Side-chain changes in an antibody Fv designed against a Burkholderiaceae copper chaperone

The target was a copper chaperone from Burkholderiaceae, and the sequence used may represent a single domain of the protein. The site addressed by the antibody Fv was a patch of helix and loop in which aromatic and aliphatic side chains lay beside acidic ones.

Target sequence: MEFLLDHALDDEAARAVKHEIWRVDPDAKVQIDRATSRVTVDSWLFPEEFVVAFEDAGFTVRINDH

Starting Fv: VH: EVQLVESGGGLVQPGGSLRLSCAASGFTISSAYIHWVRQSPGKGLEWVARIYPNVGITRYADSVKGRFTISADTSKNTAYLQMNSLRAEDTAIYYCSRTERSPDKRIDYWGQGTLVTVSS VL: DIQMTQSPILLSASVGDRVTITCRASQDIKNYLAWYQQRTNGSPRLLIYSASNLQSGVPSRFSGSRSGTDFTLTISSLQPEDIADYYCQQYYTSLYTFGAGTKVEIK

Predicted starting complex, target first:
């Protein structure tokens, strides 16, 4: 699943986003494209479980479904 | 052997409250979604709520939002449904069910159900 | 919400018949559809997941297929133990929805 964030990620924000994703699913695989503000999450959970995590990390997020 | 055993159903007046329990065995509920799904003659099968007990994330059907609360006690391997402000249309058999870690998020096990009757 | 329209409501057939139950989704759900069997006084049992995958322990006479938003459960040769209610369910969204059910009986 892929998420589009509303602003660019620096190192601190990227770490915060990964932390919140792993809080939801500790086994998730996370790839961040900081240039495009896209986050790819490989998880067995529904995408909306992660929307709250991104919002708690200070982002507005859109699910970019395949 | 995976088992889900519901309890706590009964007769209750409109506006009343009831708490259902779902005791799980053969797996750890923290590794799964736990759902409540109800079945009535008028509405058939209706998904009610789910919890991901590992972090306590919950979701509710619009028909029960604000009235029902799903929770879990992972130390007892048990999920709960607190039902408040009960209405006649809440009358149903309540099933506990599971979605284990899988790519497709299917429900793969159901309990035997517990009957809730809301009547004057 | 995604509506699941299931037909027929009642299906009467003889032992050995090929029976077909259909389910239509109100929007594209990809292949995220399950079929459940519920015998009298029983709980739902998963038969088919991902539209066409047979759950472990389910007899091979059960099969599922998809054409767009139309989904089909087929019993190739109806057996007496297949008398039950059958439900489709979408899990494309986290707000799961079910078909109204099909009662299968022996005539």
């Amino acid at each position: 699943m892929e998420f589009l964030l509303d602003h660019a990620l620096d190192d601190e924000a990227a770490r915060a986003v990964k932390h919140e994703i792993w809080r939801v699913d500790p086994d998730a695989k996370v790839q961040i494209d900081r240039a495009t503000s896209r986050v790819t999450v490989d998880s067995w959970l529904f995408p909306e479980e992660f929307v709250v995590a991104f919002e708690d990390a200070g982002f507005t997020v859109r699910i970019n479904d395949h | 052997e995976v088992q889900l055993v519901e309890s706590g159903g009964g007769l209750v007046q409109p506006g009343g409250s009831l708490r259902l329990s779902c005791a799980a065995s053969g797996f750890t509920i923290s590794s799964a979604y736990i759902h409540w799904v109800r079945q009535s003659p008028g509405k058939g099968l209706e998904w009610v709520a789910r919890i991901y007990p590992n972090v306590g994330i919950t979701r509710y059907a619009d028909s029960v939002k604000g009235r029902f609360t799903i929770s879990a006690d992972t130390s007892k391997n048990t999920a709960y449904l607190q039902m408040n402000s009960l209405r006649a249309e809440d009358t149903a058999i309540y099933y506990c069910s599971r979605t284990e870690r899988s790519p497709d998020k299917r429900i793969d096990y159901w309990g035997q159900g517990t009957l809730v009757t809301v009547s004057s | 919400d995604i509506q699941m329209t299931q037909s027929p409501i009642l299906l009467s057939a003889s032992v050995g018949d090929r029976v077909t139950i259909t389910c239509r989704a109100s929007q594209d759900i990809k292949n995220y559809l399950a079929w459940y069997q519920q015998r009298t006084n029983g709980s739902p049992r998963l038969l088919i997941y991902s539209a066409s995958n047979l759950q472990s322990g389910v007899p091979s006479r059960f099969s599922g297929s998809r054409s767009g938003t139309d989904f089909t459960l087929t019993i190739s040769s109806l057996q007496p133990e297949d008398i039950a209610d059958y439900y489709c369910q979408q899990y494309y969204t986290s707000l799961y929805t079910f078909g109204a059910g099909t009662k299968v009986e022996i005539k």

The structures and binding outcomes described here were all predicted by computation, and none was measured. HC and LC denote the heavy and light chains of the Fv, and numbering runs sequentially along each chain instead of following an antibody scheme.

The site comprised target R23, V24, E48 and E49 in helices and target P26, D27, W44, L45 and F46 in loops. In the starting model, HC Y33, Y52 and K105 lay against target W44 and L45, while target F46 was surrounded by HC Y33, R50 and K105 and LC S94 and Y96. HC R50, R59 and R101 formed salt bridges with target E49, E48 and D27, respectively. Each variant was made from, and compared with, the best design so far, initially the starting Fv.

1. LC Y92E left predicted binding essentially unchanged. The tyrosine, in CDR-L3, had only grazed target F46 and D65, and the glutamate made no lasting contact. This position seemed too peripheral for the loss of a ring or the addition of a negative charge to matter, and the change was not kept.

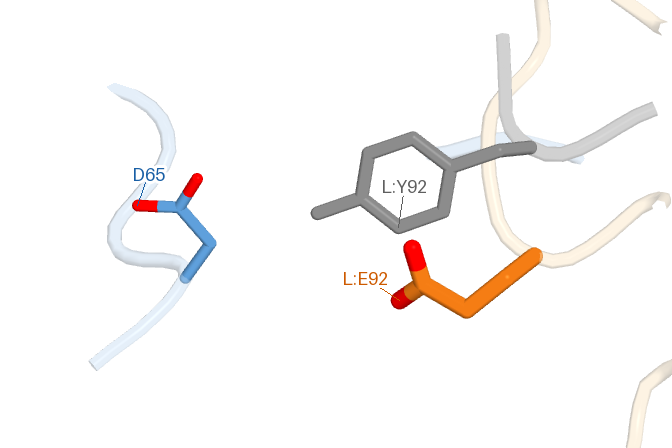
LC Y92E near target D65, with the old side chain in gray, the new one in orange and the target in blue. Only one of the repeated predictions is pictured each time, with dashes for its possible hydrogen bonds; only those that persist from model to model count as bonds in the text.

2. With LC Y96Q, computed binding stayed about level. The CDR-L3 tyrosine had rested against target F46, whereas glutamine hardly reached it, and the salt bridge from HC R59 to target E48 also disappeared. The tolerance of both losses suggested that neither contact was essential in this setting, perhaps because other residues still covered target F46. The tyrosine was retained.

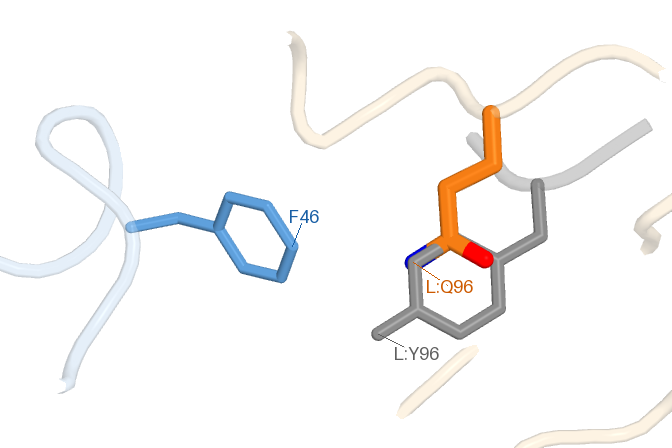
LC Y96Q beside target F46.

3. HC I57R was predicted neither to boost nor to diminish binding. In CDR-H2, isoleucine had lain against target E49; arginine did the same and also reached target V52, while LC Y92 picked up target H66. A positive charge might seem well suited to this acidic neighborhood, but no new salt bridge formed. The change was set aside.

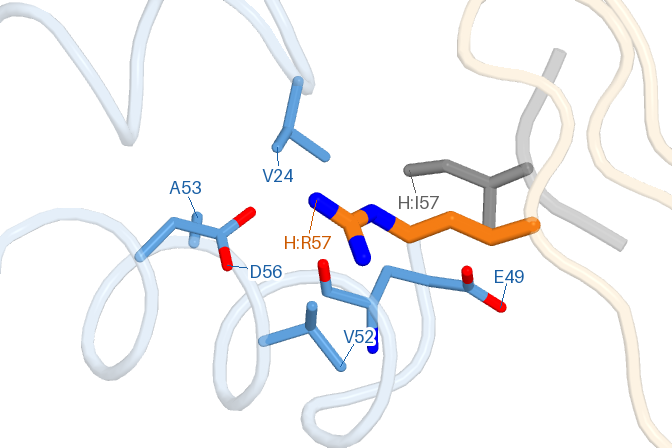
HC I57R with target V24, E49, V52, A53 and D56.

4. LC S94G had no clear effect on expected affinity. The CDR-L3 serine had touched target F46 and hydrogen-bonded to target E48, and glycine, lacking a side chain, merely brushed both. HC R59 again lost its salt bridge to target E48, and LC Y92 again met target H66. The polar contacts to target E48 thus appeared dispensable here, although removing them brought no advantage, and the serine stayed.

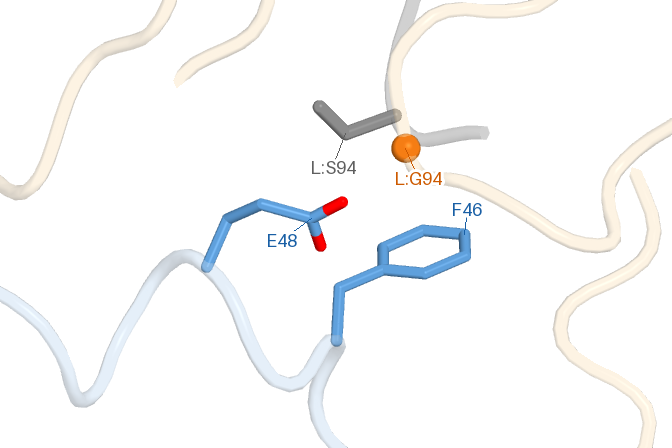
LC S94G next to target F46 and E48.

5. HC E100Y was predicted to stabilize the complex. Both glutamate and tyrosine at this CDR-H3 position made only marginal contact with target W44, so direct packing did not explain the gain. The new contact arose elsewhere, between HC Y52 and target V24. Removing a negative charge near an acidic site, or altering how the loop sat, may have helped. This variant became the best design so far.

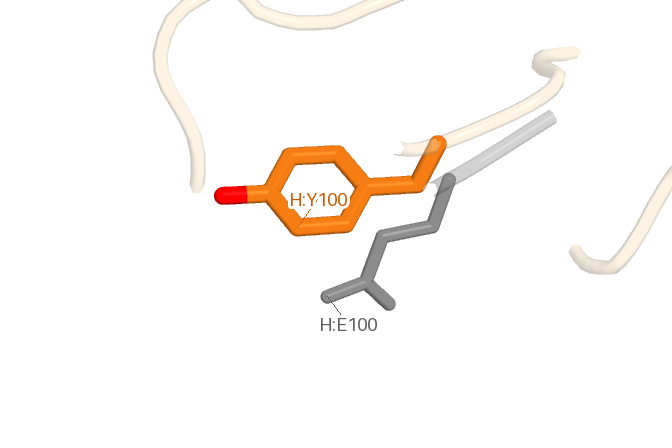
HC E100Y, with no target residue close enough to be drawn.

6. After HC S31N, predicted binding was much as before. Serine and asparagine alike only skimmed target W44 from CDR-H1, so one small polar residue had replaced another at the rim. The contact between LC Y92 and target H66 reappeared, once more without evident benefit. The change was not carried forward.

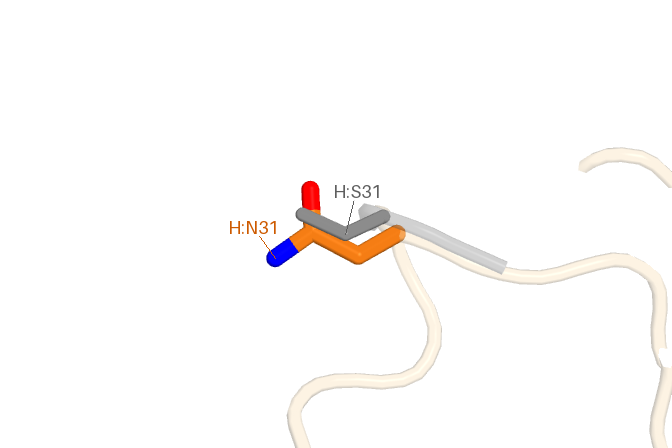
HC S31N, with no target residue near enough to be shown.

7. Computed binding went down with HC R50H + HC Y52L + LC Y92F. In CDR-H2, histidine at HC 50 replaced the salt bridge to target E49 with a hydrogen bond. Leucine at HC 52 still met target W44 and L45, but lost the tyrosine's packing against target V24 and the hydrogen bond it had by then formed to that residue's backbone. New contacts from LC F92 to target H66 and from HC I57 to target V24 did not compensate. The shorter reach and missing hydroxyl at HC 52 offered a plausible cause, though this variant could not separate the changes. All three were discarded.

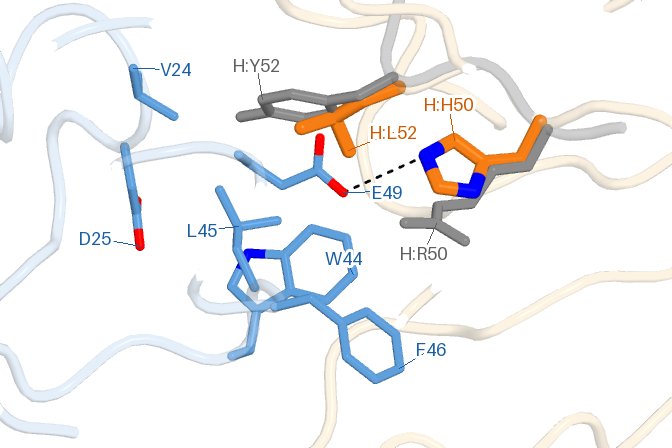
HC Y52L and HC R50H with target V24, D25, W44, L45, F46 and E49.

8. Predicted binding was stronger with HC N54H. The CDR-H2 asparagine had hovered near target R23, V24 and P26 without engaging them, whereas histidine hydrogen-bonded to the backbone of target R23. The larger imidazole side chain probably placed a polar nitrogen within reach of the main chain, anchoring this edge of the interface. LC Y92 also contacted target H66, but that had occurred in neutral variants too. HC N54H joined HC E100Y in the best design so far.

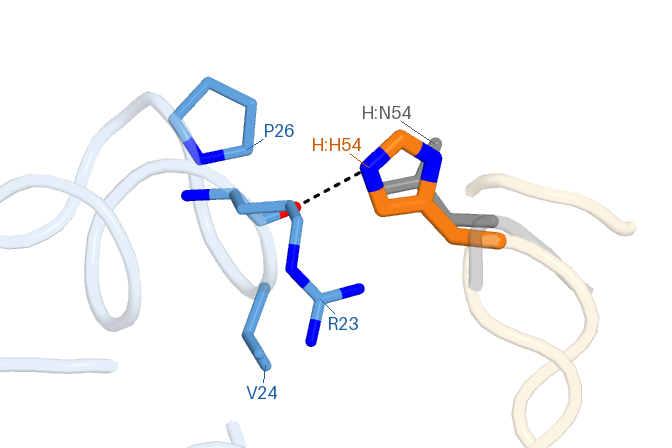
HC N54H alongside target R23, V24 and P26.

9. HC I57T made little difference to the computed stability of the complex. Isoleucine had been lying against target E49 and V52, and threonine instead hydrogen-bonded to target E49. HC V55 gained contact with target V24, while HC R50 lost its salt bridge to target E49 and HC K105 its hydrogen bond to the backbone of target W44. The gains and losses may have canceled out, and the variant was not adopted.

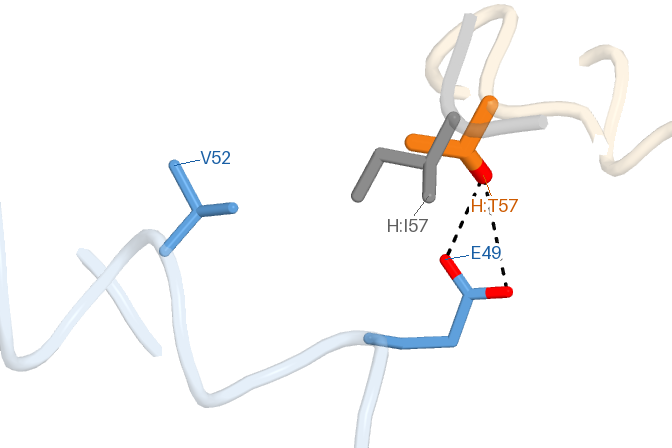
HC I57T facing target E49 and V52.

10. HC V55T + HC I57T + LC Y92N was expected to enhance affinity. Valine at HC 55, in CDR-H2, had by this stage only brushed target R23 and V24; threonine settled against target V24, as did the neighboring HC H54. HC T57 kept contact with target E49 but not V52, and LC N92 no longer reached target H66. HC R50 gave up its salt bridge to target E49 and lay against target F46. A closer fit of CDR-H2 around target V24 was a reasonable explanation. HC I57T had been neutral alone, but neither of the other changes was isolated, so the gain could be assigned only to the combination. All three entered the best design so far.

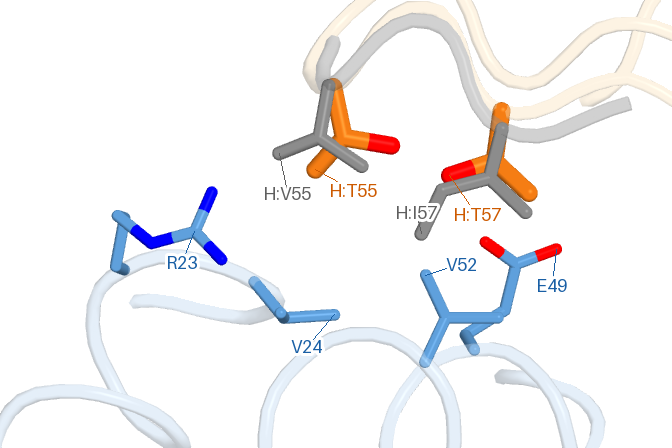
HC I57T and HC V55T with target R23, V24, E49 and V52.

11. For HC I29L + HC S31N + LC Y96F, computed binding showed no real shift. In CDR-H1, HC 29 stayed clear of the target and HC 31 remained at the fringe of target W44. Phenylalanine at LC 96 preserved the ring contact with target F46, suggesting that the tyrosine hydroxyl was unnecessary, although HC R50 lost its own contact with that residue. None of the changes was kept.

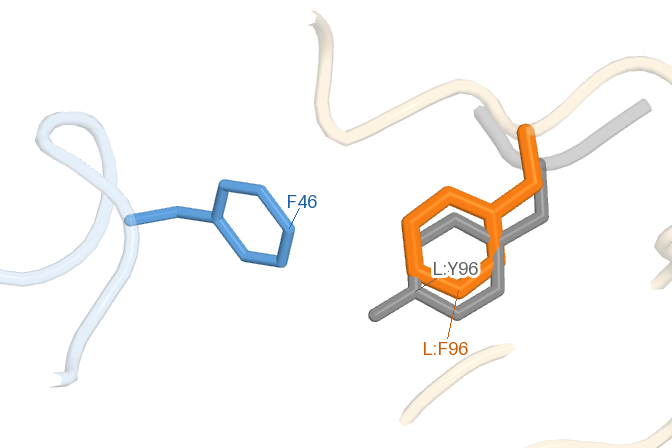
LC Y96F beside target F46.

12. HC I29L alone was likewise neutral for predicted binding. Neither isoleucine nor leucine made a persistent target contact, and exchanging these similar hydrophobic side chains presumably left CDR-H1 much as it was. The isoleucine remained.

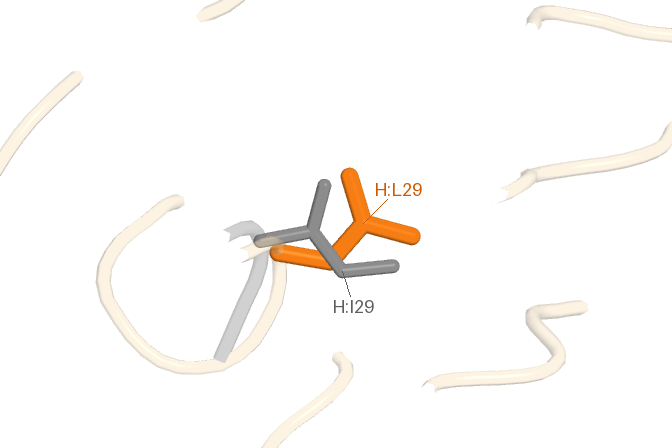
HC I29L, with no target residue within drawing distance.

13. HC Y52Q was predicted to diminish binding sharply. The tyrosine had spanned target V24, W44, L45 and E49 and hydrogen-bonded to the backbone of target V24, whereas glutamine retained only target W44 and L45. Its neighbors were displaced as well: HC H54 lost target V24 and its hydrogen bond to target R23, and HC T55 moved from target V24 to pack and hydrogen-bond with target E49. Leucine in variant 7 had also failed to reach target V24, so the long, rigid ring with its terminal hydroxyl probably held CDR-H2 across the site. The change was rejected.

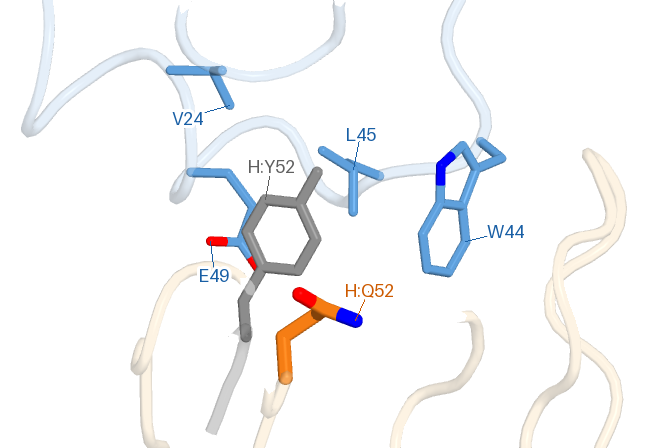
HC Y52Q among target V24, W44, L45 and E49.

14. Predicted binding was far weaker with HC R59K + LC T93V + LC S94Y. Lysine at HC 59, in CDR-H2, kept the charge but lost the salt bridge to target E48 and all lasting contact. In CDR-L3, position 93 only grazed target F46 before and after, while tyrosine at LC 94 touched target F46 but lost the hydrogen bond to target E48. HC R50 regained its salt bridge to target E49 and HC K105 hydrogen-bonded to the backbone of target L45, without rescuing the variant. Since variant 4 had tolerated losing both bonds to target E48, those losses alone were an incomplete explanation. The bulk of tyrosine where serine and glycine had fitted may have contributed, but this was not isolated. The set was dropped.

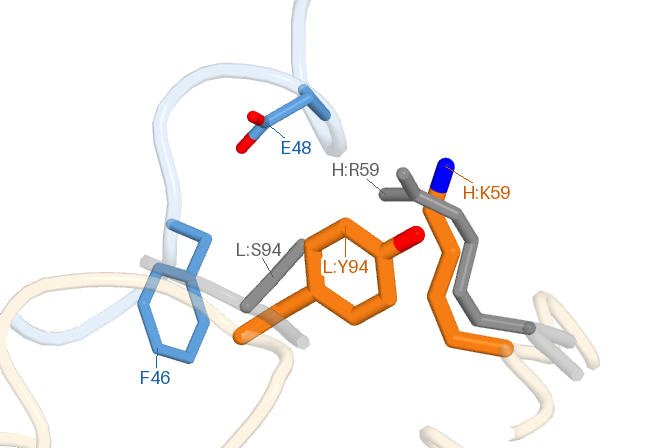
LC S94Y and HC R59K with target F46 and E48.

15. HC Y33E was predicted to destabilize the complex severely. The CDR-H1 tyrosine had contacted target W44, L45, F46 and E49, hydrogen-bonding to E49 and to the backbone of F46. Glutamate kept only target W44 and L45 and brought a negative charge close to target E49. HC R50 traded target F46 for a salt bridge to target E49, HC T99 met target W44, and HC K105 lost its backbone hydrogen bond there. Lost aromatic packing, lost hydrogen bonds and charge repulsion probably acted together, and the tyrosine was kept.

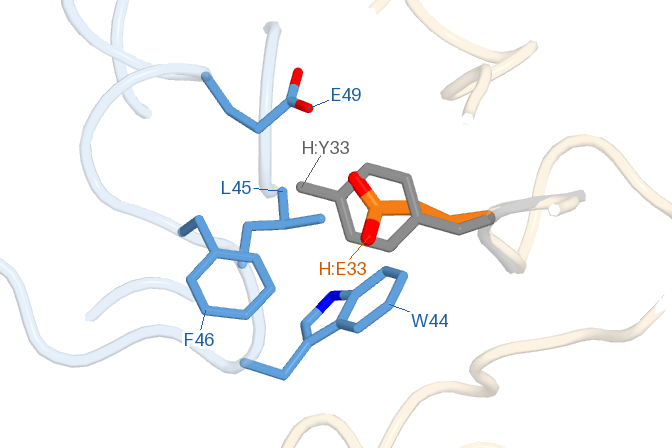
HC Y33E amid target W44, L45, F46 and E49.

16. HC A32M + HC T55W + HC P103M was expected to reduce affinity greatly. Beforehand, HC A32 in CDR-H1 and HC P103 in CDR-H3 had lightly touched target W44, and HC T55 had sat against target V24. The variant could not be placed reliably on the target, so its contacts were unknown. Every change added bulk, and crowding by the tryptophan or altered loop shapes were possible but unproven causes. These changes were not retained.

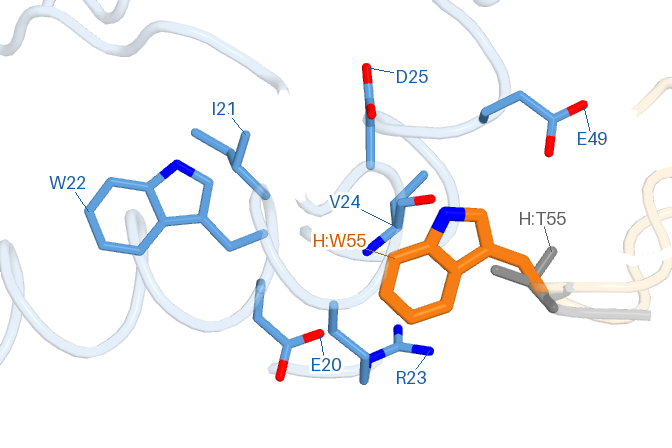
HC T55W, overlaid on the earlier design's pose, with target E20, I21, W22, R23, V24, D25 and E49.

The best design overall was variant 10, carrying HC N54H + HC V55T + HC I57T + HC E100Y + LC Y92N. Its predicted binding was much stronger than that of the starting Fv, and its interface was modeled with moderate confidence.

Final Fv: VH: EVQLVESGGGLVQPGGSLRLSCAASGFTISSAYIHWVRQSPGKGLEWVARIYPHTGTTRYADSVKGRFTISADTSKNTAYLQMNSLRAEDTAIYYCSRTYRSPDKRIDYWGQGTLVTVSS VL: DIQMTQSPILLSASVGDRVTITCRASQDIKNYLAWYQQRTNGSPRLLIYSASNLQSGVPSRFSGSRSGTDFTLTISSLQPEDIADYYCQQYNTSLYTFGAGTKVEIK

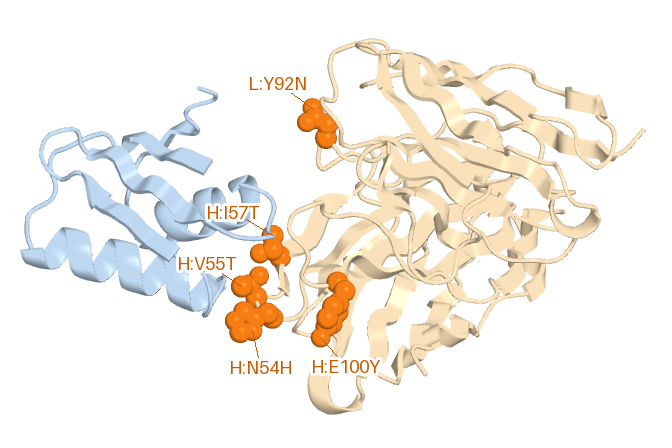
The final complex, with the target in pale blue, the Fv in pale orange and side chains differing from the start as orange spheres.

Taken together, the predictions favored a binder that covered target W44, L45 and F46 with aromatic side chains and extended to target R23 and V24 through backbone hydrogen bonds. Tyrosines at HC 33 and HC 52 appeared to carry the interface, each combining ring packing with hydrogen bonding. Histidine was favored at HC 54, and tyrosine over glutamate at HC 100. Threonines at HC 55 and HC 57 were favored as part of a combination with LC N92.

Around this core, the best design retained HC R59 and R101 opposite target E48 and D27, HC K105 along target W44 to F46, and HC R50 against target F46, although individual salt bridges were a poor guide to the outcome. HC 29, 31 and 57 and LC 92 and 96 tolerated the alternatives tried alone, and LC 94 accepted either serine or glycine. The predictions argued against an acidic residue facing target E49 from HC 33 and against a shorter, nonaromatic residue at HC 52. Less directly, they also argued against combinations that put bulky rings at HC 55 or LC 94.